# Side-chain recognition in a minibinder against Peptidase M15

The starting design is a helical minibinder of 79 residues, directed against Peptidase M15. It finds no well-defined position on the target, so none of its side chains can be reliably assigned a partner there. Every structure and outcome described here is computed, and none is measured.

Target sequence: MWSLEALGRVRLGRHFYMRDFLHSEIGNFHRIQNIPEHPDIAIENGRALCENLLDPLQETFGRIAIRSGYRSPELNRFGNEHGLNCARNDANHGHHIWDRGGEAERGAGASLVIPWFADRYAQGRDWRDLAWWIHDHLPYSEMCFFPTLCAMNLCWRAHSRRRISSYIAPKGVLLTAGADPSEPKRERQARYADFPPFRGISYP

Starting binder sequence: MKFKSEREKRQYEQLGEEVFEAYLEYLDKGGKVSFEEMLKEAIELYPEFLKKASKDEDKDEVSAKAREKAIKKVLKKFQ

The predicted pose of the binder on its target:
């Protein structure tokens, strides 16, 4: 029904197209097609991810780098089976597999880097400064941070969980789903007081 | 930890990531056991499930099934 080229031209947000999320090093190297089983559902959830989370991030911090986006069930299973840093398919419903899962899971996620923050992270900036900024400004469901470049998995869901975890020290959970932040709002705001104005960047 | 091959290393790294994901869900349900305890148990169980795996299956599929079995047993132990 959908050609991959036609699907790639679908706009998902002010700054993103579907093709920005269909690229897969695993799929390209191993010749596994990354075509959504249900393109209309993938587009719907992908738009929510981009409009609610990724557009605001790019409009605040500058261009962001999408490292991994949509993964078809076939592609994700292959990655999981071969130890290529893909969680199991059932754990990826509403995350990398945008077009699977029930209503409680419905959503979309992506792995990304924010170069503005990555540069500061390389100079010693605390990943939690970014984590609390996202918590306080955006309707995210989950985020998980990784040591290289302070990359993150960021997920939007129709029924937000608001969970924050990290492989960066202190490794573990910064915020369990449904809990109140351990740091008061004034302290969190002090962490990101020097961050750019919310959605302050105009793009031509 | 020492690994015989890059494939084995990737499988243990994947196990660690999957234990961490299970741990997050475990915490959301009120669990009290540390990630380190869960990981230690999973690392001990994984090779035992590898030895029991069917020899008519692909190596990577066998590894994935062994990781799944190890994690299920860890979650059952600490529920």
């Amino acid at each position: 029904m959908w050609s991959l080229e036609a699907l790639g031209r679908v706009r998902l947000g002010r700054h993103f197209y579907m093709r920005d999320f269909l690229h897969s090093e695993i799929g390209n190297f191993h010749r596994i097609q990354n075509i959504p089983e249900h393109p209309d559902i993938a587009i719907e959830n992908g738009r929510a991810l981009c409009e609610n989370l990724l557009d605001p991030l790019q409009e605040t911090f500058g261009r962001i780098a999408i490292r991994s986006g949509y993964r078809s069930p076939e592609l994700n299973r292959f990655g999981n089976e071969h130890g290529l840093n893909c969680a199991r398919n059932d754990a990826n419903h509403g995350h990398h597999i945008w077009d699977r899962g029930g209503e409680a899971e419905r959503g979309a996620g992506a792995s990304l880097v924010i170069p503005w923050f990555a540069d500061r992270y390389a100079q010693g900036r605390d990943w939690r400064d970014l984590a609390w900024w996202i918590h306080d400004h955006l309707p995210y469901s989950e985020m998980c941070f990784f040591p290289t470049l302070c990359a993150m998995n960021l997920c939007w869901r129709a029924h937000s969980r608001r969970r924050i975890s990290s492989y960066i020290a202190p490794k573990g959970v910064l915020l369990t789903a449904g809990a109140d932040p351990s740091e008061p709002k004034r302290e969190r705001q002090a962490r990101y007081a020097d961050f750019p104005p919310f959605r302050g960047i105009s793009y031509p | 930890m020492k690994f015989k091959s890059e494939r084995e290393k990737r499988q243990y790294e994947q196990l660690g990531e999957e234990v961490f994901e299970a741990y997050l869900e475990y915490l959301d349900k009120g669990g009290k056991v540390s990630f380190e305890e869960m990981l230690k148990e999973a690392i001990e169980l994984y090779p035992e499930f590898l030895k029991k795996a069917s020899k008519d299956e692909d190596k990577d599929e066998v590894s994935a099934k062994a990781r799944e079995k190890a994690i299920k047993k860890v979650l059952k132990k600490f529920q």

Each design is made from, and compared with, the current lead, which at first is the starting design. All changes are to the binder.

## 1. Phe20Ile

With Phe20Ile, in helix 1, the binder is predicted to hold the target more loosely. Isoleucine keeps the position hydrophobic but replaces a broad, flat ring with a smaller, branched group. Neither version has a dependable placement, so the loss cannot be traced to a particular contact. Phe20 stays.

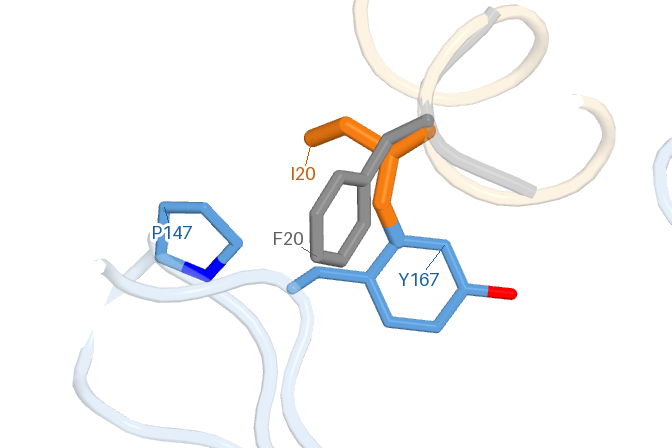
Phe20Ile near target Pro147 and Tyr167, with the old binder laid onto the new pose; close-ups show the old side chain in gray, the new one in orange and target residues in blue. Here and below, any dashes link polar atoms that lie close in one sampled model; the text counts only contacts that most of the models share.

## 2. Asp28Gln

The Asp28Gln variant is expected to lose affinity. This helix 1 change removes a negative charge and lengthens the side chain. Either could matter, and with both complexes uncertain, no contact tells them apart. Asp28 is retained.

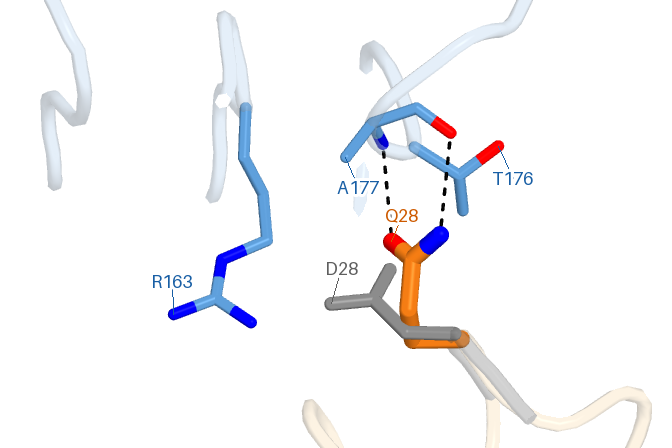
Asp28Gln with target Arg163, Thr176 and Ala177.

## 3. Gln11His

When Gln11His is applied to helix 1, predicted binding stays about the same. The glutamine has no assignable partner, while the histidine only grazes target Glu81, His82 and Gly83, where a helix runs into a loop. So light a touch plausibly adds little, and the change is not carried forward.

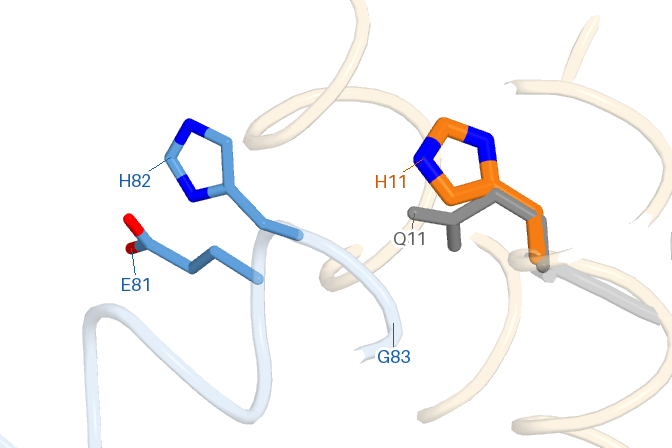
Gln11His beside target Glu81, His82 and Gly83.

## 4. Leu27Tyr

With Leu27Tyr, the binder is predicted to bind much like the current lead. An aromatic ring and a hydroxyl replace a branched aliphatic group in helix 1, yet the binder's placement remains unresolved. The added bulk and hydrogen-bonding capacity bring no evident benefit, and leucine stays.

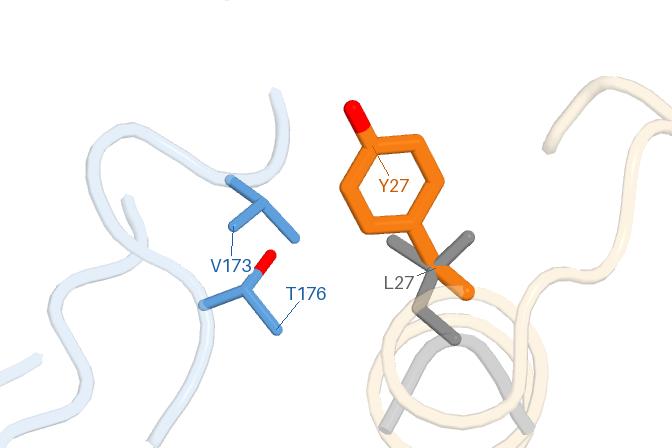
Leu27Tyr with target Val173 and Thr176.

## 5. Arg67Asn

The Arg67Asn variant, altered in helix 3, loses computed affinity. Arginine offers a positive charge and hydrogen-bond donors on a long chain, whereas asparagine is short and neutral. Lost reach or charge may be responsible, although neither structure is certain enough to show it. Arg67 is kept.

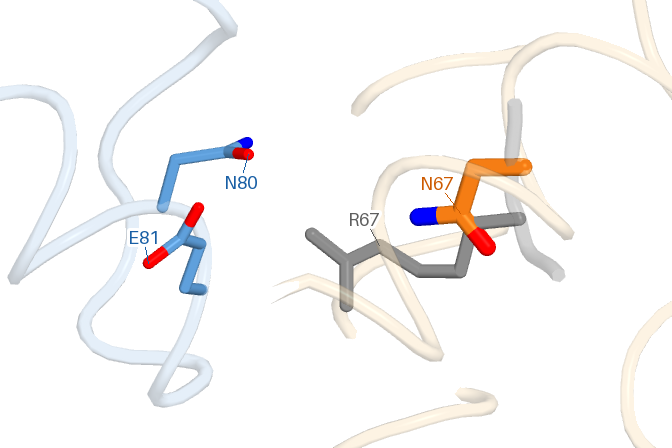
Arg67Asn with target Asn80 and Glu81.

## 6. Phe20Asn

When Phe20Asn is applied, binding is expected to weaken. Again there are no trustworthy contacts to compare. Since both hydrophobic isoleucine and polar asparagine fall short of phenylalanine, the size or shape of the ring seems to matter beyond simple hydrophobicity. The current lead is unchanged.

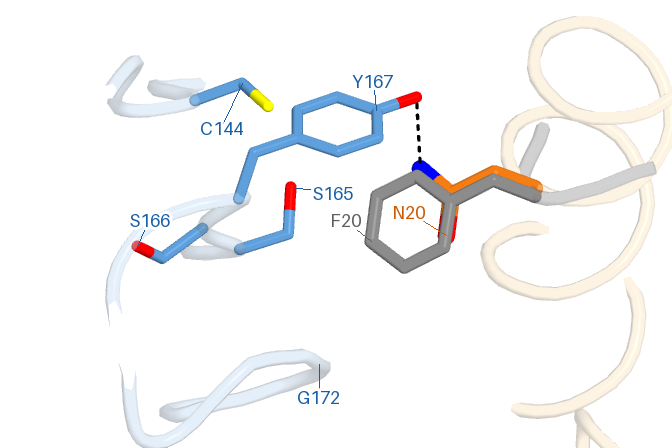
Phe20Asn with target Cys144, Ser165, Ser166, Tyr167 and Gly172.

## 7. Ala64Lys

With Ala64Lys, in helix 3, the modelled binder holds the target less tightly. A methyl group gives way to a long, positively charged chain, which needs more room and is costly to shield from water. Crowding is a possible cause, but the unsettled complexes cannot confirm it. Ala64 remains.

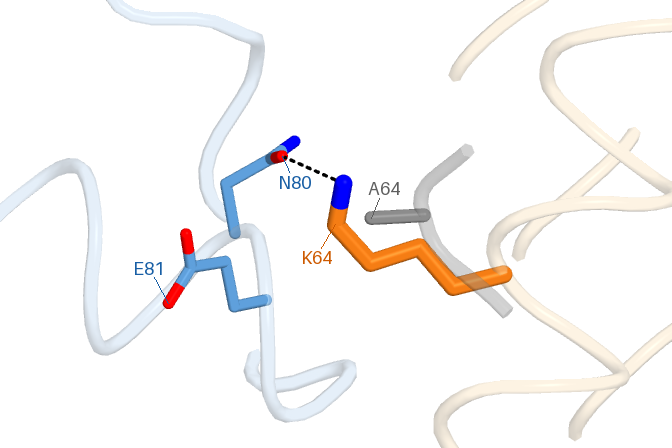
Ala64Lys with target Asn80 and Glu81.

## 8. Asp28Asn

The Asp28Asn variant is predicted to lose affinity. Asparagine nearly matches aspartate in size, making this a cleaner test of charge than glutamine. No partner can be identified in either version, but the losses with both amides suggest that the carboxylate matters. Aspartate stays.

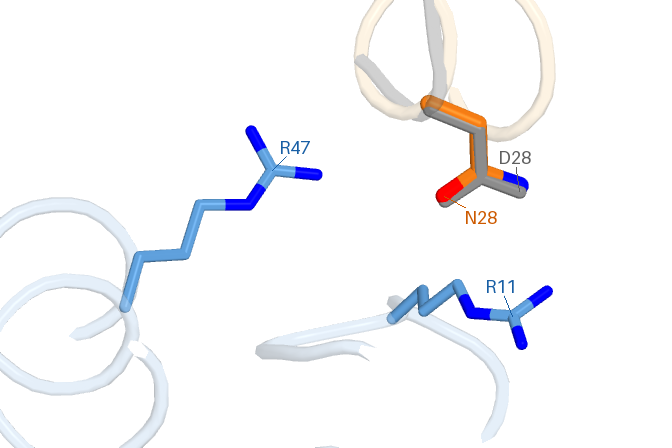
Asp28Asn with target Arg11 and Arg47, the old binder laid onto the new pose.

## 9. Leu27Phe

When Leu27Phe is applied, computed binding persists essentially unchanged. The binder still lacks a definite seat on the target. Phenylalanine behaves like tyrosine here, suggesting that a ring, with or without a hydroxyl, offers no advantage over leucine. The change is set aside.

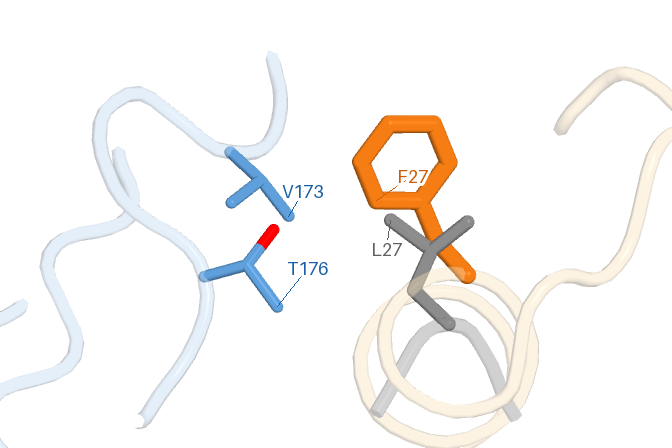
Leu27Phe with target Val173 and Thr176.

## 10. Arg67Thr

With Arg67Thr, the binder is expected to bind more loosely. Threonine, like asparagine, is short and uncharged, and its branching near the backbone is also unfavorable in a helix. No reliable contacts explain the result, but both replacements are consistent with a need for arginine's length or charge. Arg67 stays.

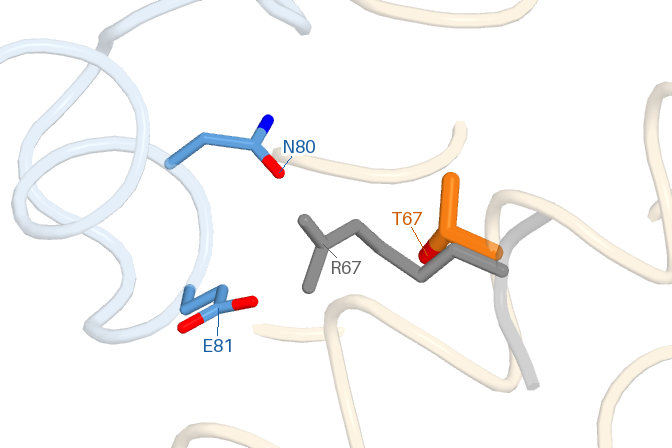
Arg67Thr with target Asn80 and Glu81.

## 11. Leu27Met

The Leu27Met variant gains predicted affinity. Where the leucine version has no settled placement, this one does, with Met27 resting against Val173 in a target strand.

Methionine is hydrophobic, unbranched and flexible. It may adapt to the small nonpolar surface of valine in a way that branched leucine and the rigid rings of tyrosine and phenylalanine cannot. This design becomes the current lead.

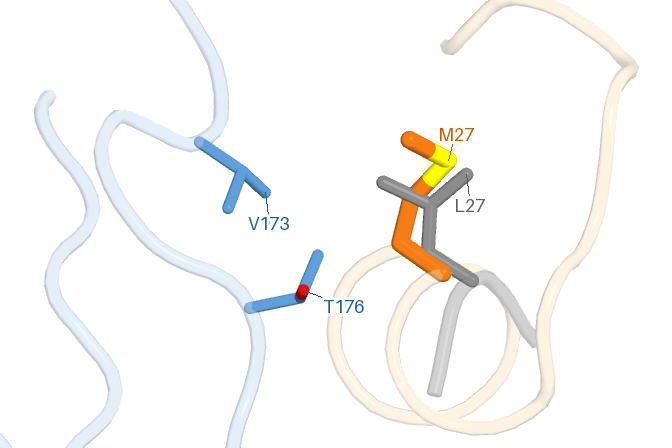
Leu27Met with target Val173 and Thr176.

## 12. Phe20Val and Phe35Leu

When Phe20Val and Phe35Leu are applied together, binding is predicted to weaken greatly. In the current lead, Phe20 lies across target Ser165, Tyr167, Lys171 and Gly172, while Phe35, from helix 2, also meets target Lys171. With both rings replaced, the binder loses its defined placement.

Aromatic faces suit glycine's exposed backbone and lysine's hydrocarbon stem, and smaller aliphatic groups probably cover this surface less well. The loss agrees with the earlier changes at position 20, but it cannot be divided between the two substitutions. Both phenylalanines are kept.

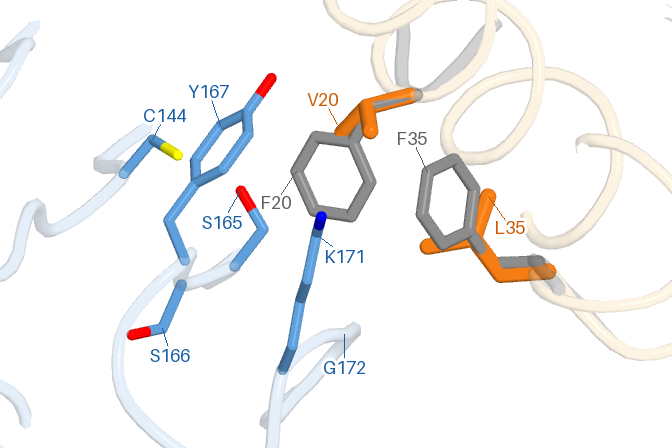
Phe20Val and Phe35Leu, with the variant laid onto the earlier design's pose, beside target Cys144, Ser165, Ser166, Tyr167, Lys171 and Gly172.

## 13. Glu17Leu

With Glu17Leu, in helix 1, the binder is predicted to bind far more tightly. Glutamate lies against Asn85 in a target loop, without a salt bridge to the target. Leucine preserves that contact and also reaches target Ala87.

The likely benefit is that a nonpolar side chain suits alanine's methyl group and avoids the cost of drawing an unpaired charge away from water. The design becomes the current lead, carrying Leu17 and Met27.

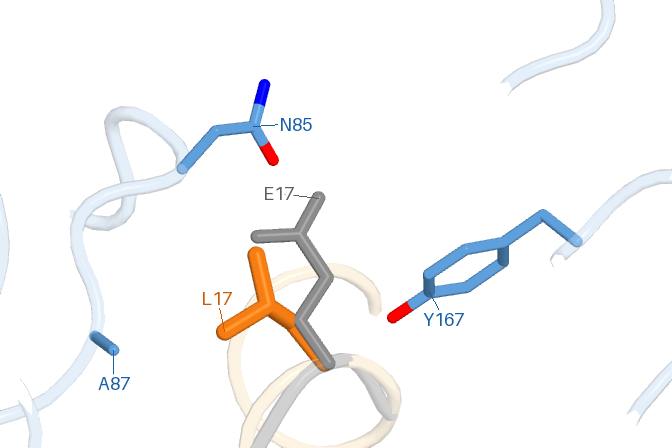
Glu17Leu with target Asn85, Ala87 and Tyr167.

## 14. Asp60Asn and Glu61Lys

The variant combining Asp60Asn and Glu61Lys, both in helix 3, is expected to gain affinity. Asn60 does what aspartate does, sitting against target Glu81 and His82 and hydrogen-bonding to the histidine. At position 61, glutamate puts a negative charge close to target Glu81, whereas lysine forms a salt bridge with it.

Turning repulsion into attraction is a plausible explanation, and neutralizing position 60 may also ease the approach to this acidic spot. Neither change is tested alone, so the gain belongs to the pair. Both enter the current lead.

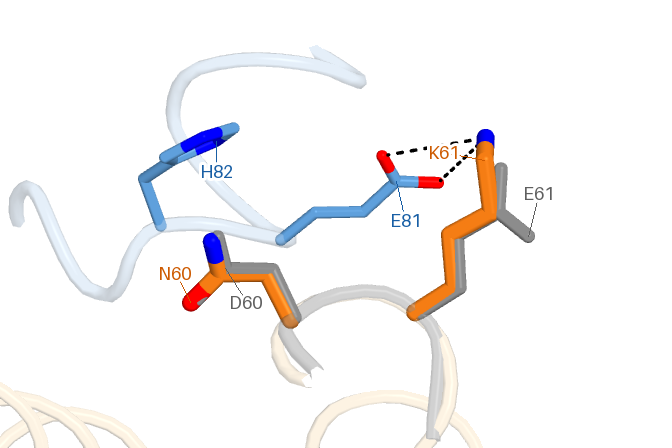
Asp60Asn and Glu61Lys with target Glu81 and His82.

## 15. Asp28Ala

When Asp28Ala is applied, modelled binding weakens sharply. Asp28 forms a salt bridge with target Arg163 and nestles against target Ala177, hydrogen-bonding to its backbone. Alanine gives up these interactions and merely brushes target Thr176.

The effects spread. Binder Leu24 shifts from target Arg163 to Gly172 and Val173, binder Leu17 leaves target Ala87, and binder Phe20 leaves target Ser165. New packing between binder Lys61 and target Glu81 does not compensate. Together with the glutamine and asparagine results, this suggests that the carboxylate holds helix 1 in register. Asp28 stays.

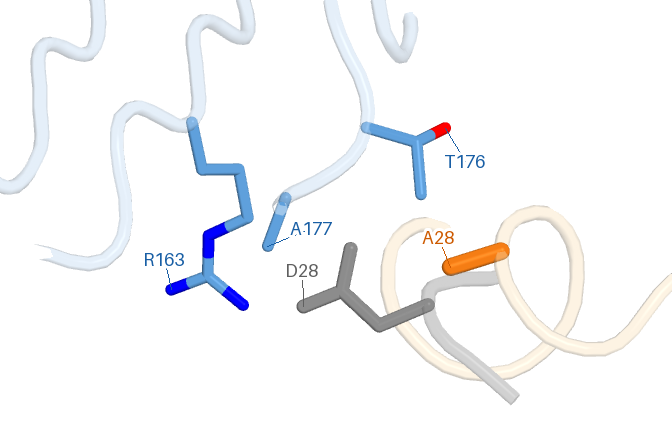
Asp28Ala with target Arg163, Thr176 and Ala177.

## 16. Leu24Asp

With Leu24Asp, in helix 1, the binder is predicted to bind more loosely. Leucine lies against Arg163 and Ser165 on the target's strand surface. Aspartate still touches Arg163 and makes a hydrogen bond to Ser165, but the neighboring binder residue Glu25 loses its salt bridge to Arg163.

The new hydrogen bond apparently fails to repay the lost ion pair and nonpolar cover. Placing an acid near an arginine need not help when other acids already engage it. Leu24 is retained.

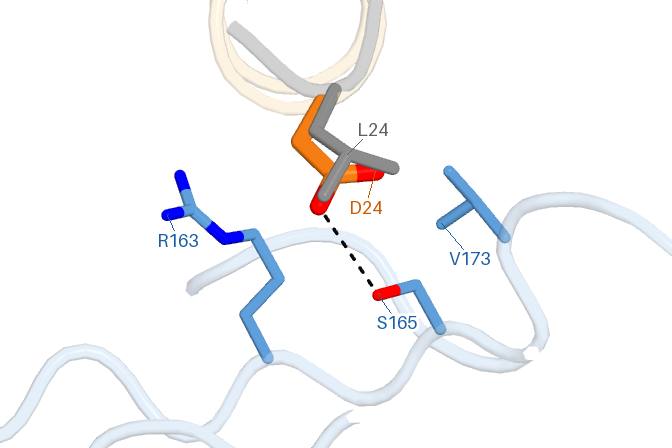
Leu24Asp with target Arg163, Ser165 and Val173.

## What the target asks of a binder

The best design overall is design 14, which carries Glu17Leu, Leu27Met, Asp60Asn and Glu61Lys. It is predicted to bind far better than the start, through a well-defined interface.

Final binder sequence: MKFKSEREKRQYEQLGLEVFEAYLEYMDKGGKVSFEEMLKEAIELYPEFLKKASKDEDKNKVSAKAREKAIKKVLKKFQ

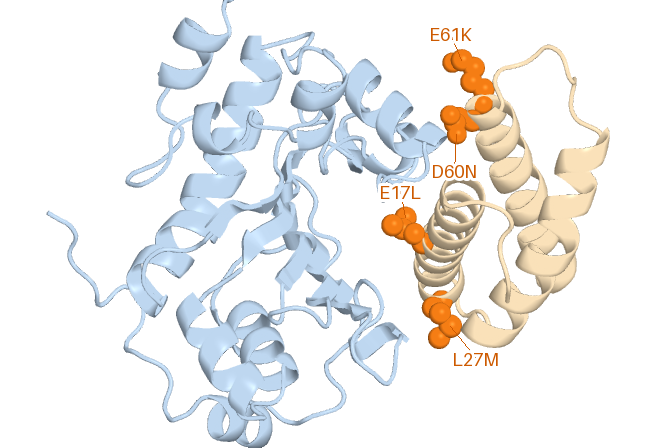
The whole final complex, with the target in pale blue, the binder in pale orange and the side chains that differ from the start as orange spheres.

The predictions favor a hydrophobic stripe along binder helix 1, with shape mattering as well as polarity. Leu17 meets target Asn85 and Ala87, the ring of Phe20 covers the surface around target Tyr167 and Gly172, Leu24 lies over target Arg163 and Ser165, and flexible Met27 fits against target Val173. Binder Phe35 adds contact with target Lys171, although its separate contribution is untested.

Beside this stripe, they favor a carboxylate at binder position 28, joining target Arg163 and the backbone of Ala177, with binder Glu25 also pairing with that arginine. Earlier in the helix, binder Arg10, Gln11, Gln14 and Glu18 hydrogen-bond to the target stretch from Asn80 to Cys86, mostly through its backbone.

On helix 3, the favored arrangement around target Glu81 is neutral Asn60, positive Lys61 and small Ala64. In the final complex, the long side chain of binder Arg67 hydrogen-bonds to target Asn80, which may explain why shorter residues fare worse, and binder Glu68 pairs with target Arg88.

The predictions argue against smaller, nonaromatic residues at binder position 20, acids at 17 or 24, an acidic pair at 60 and 61, a neutral residue at 28, lysine at 64 and short polar side chains at 67.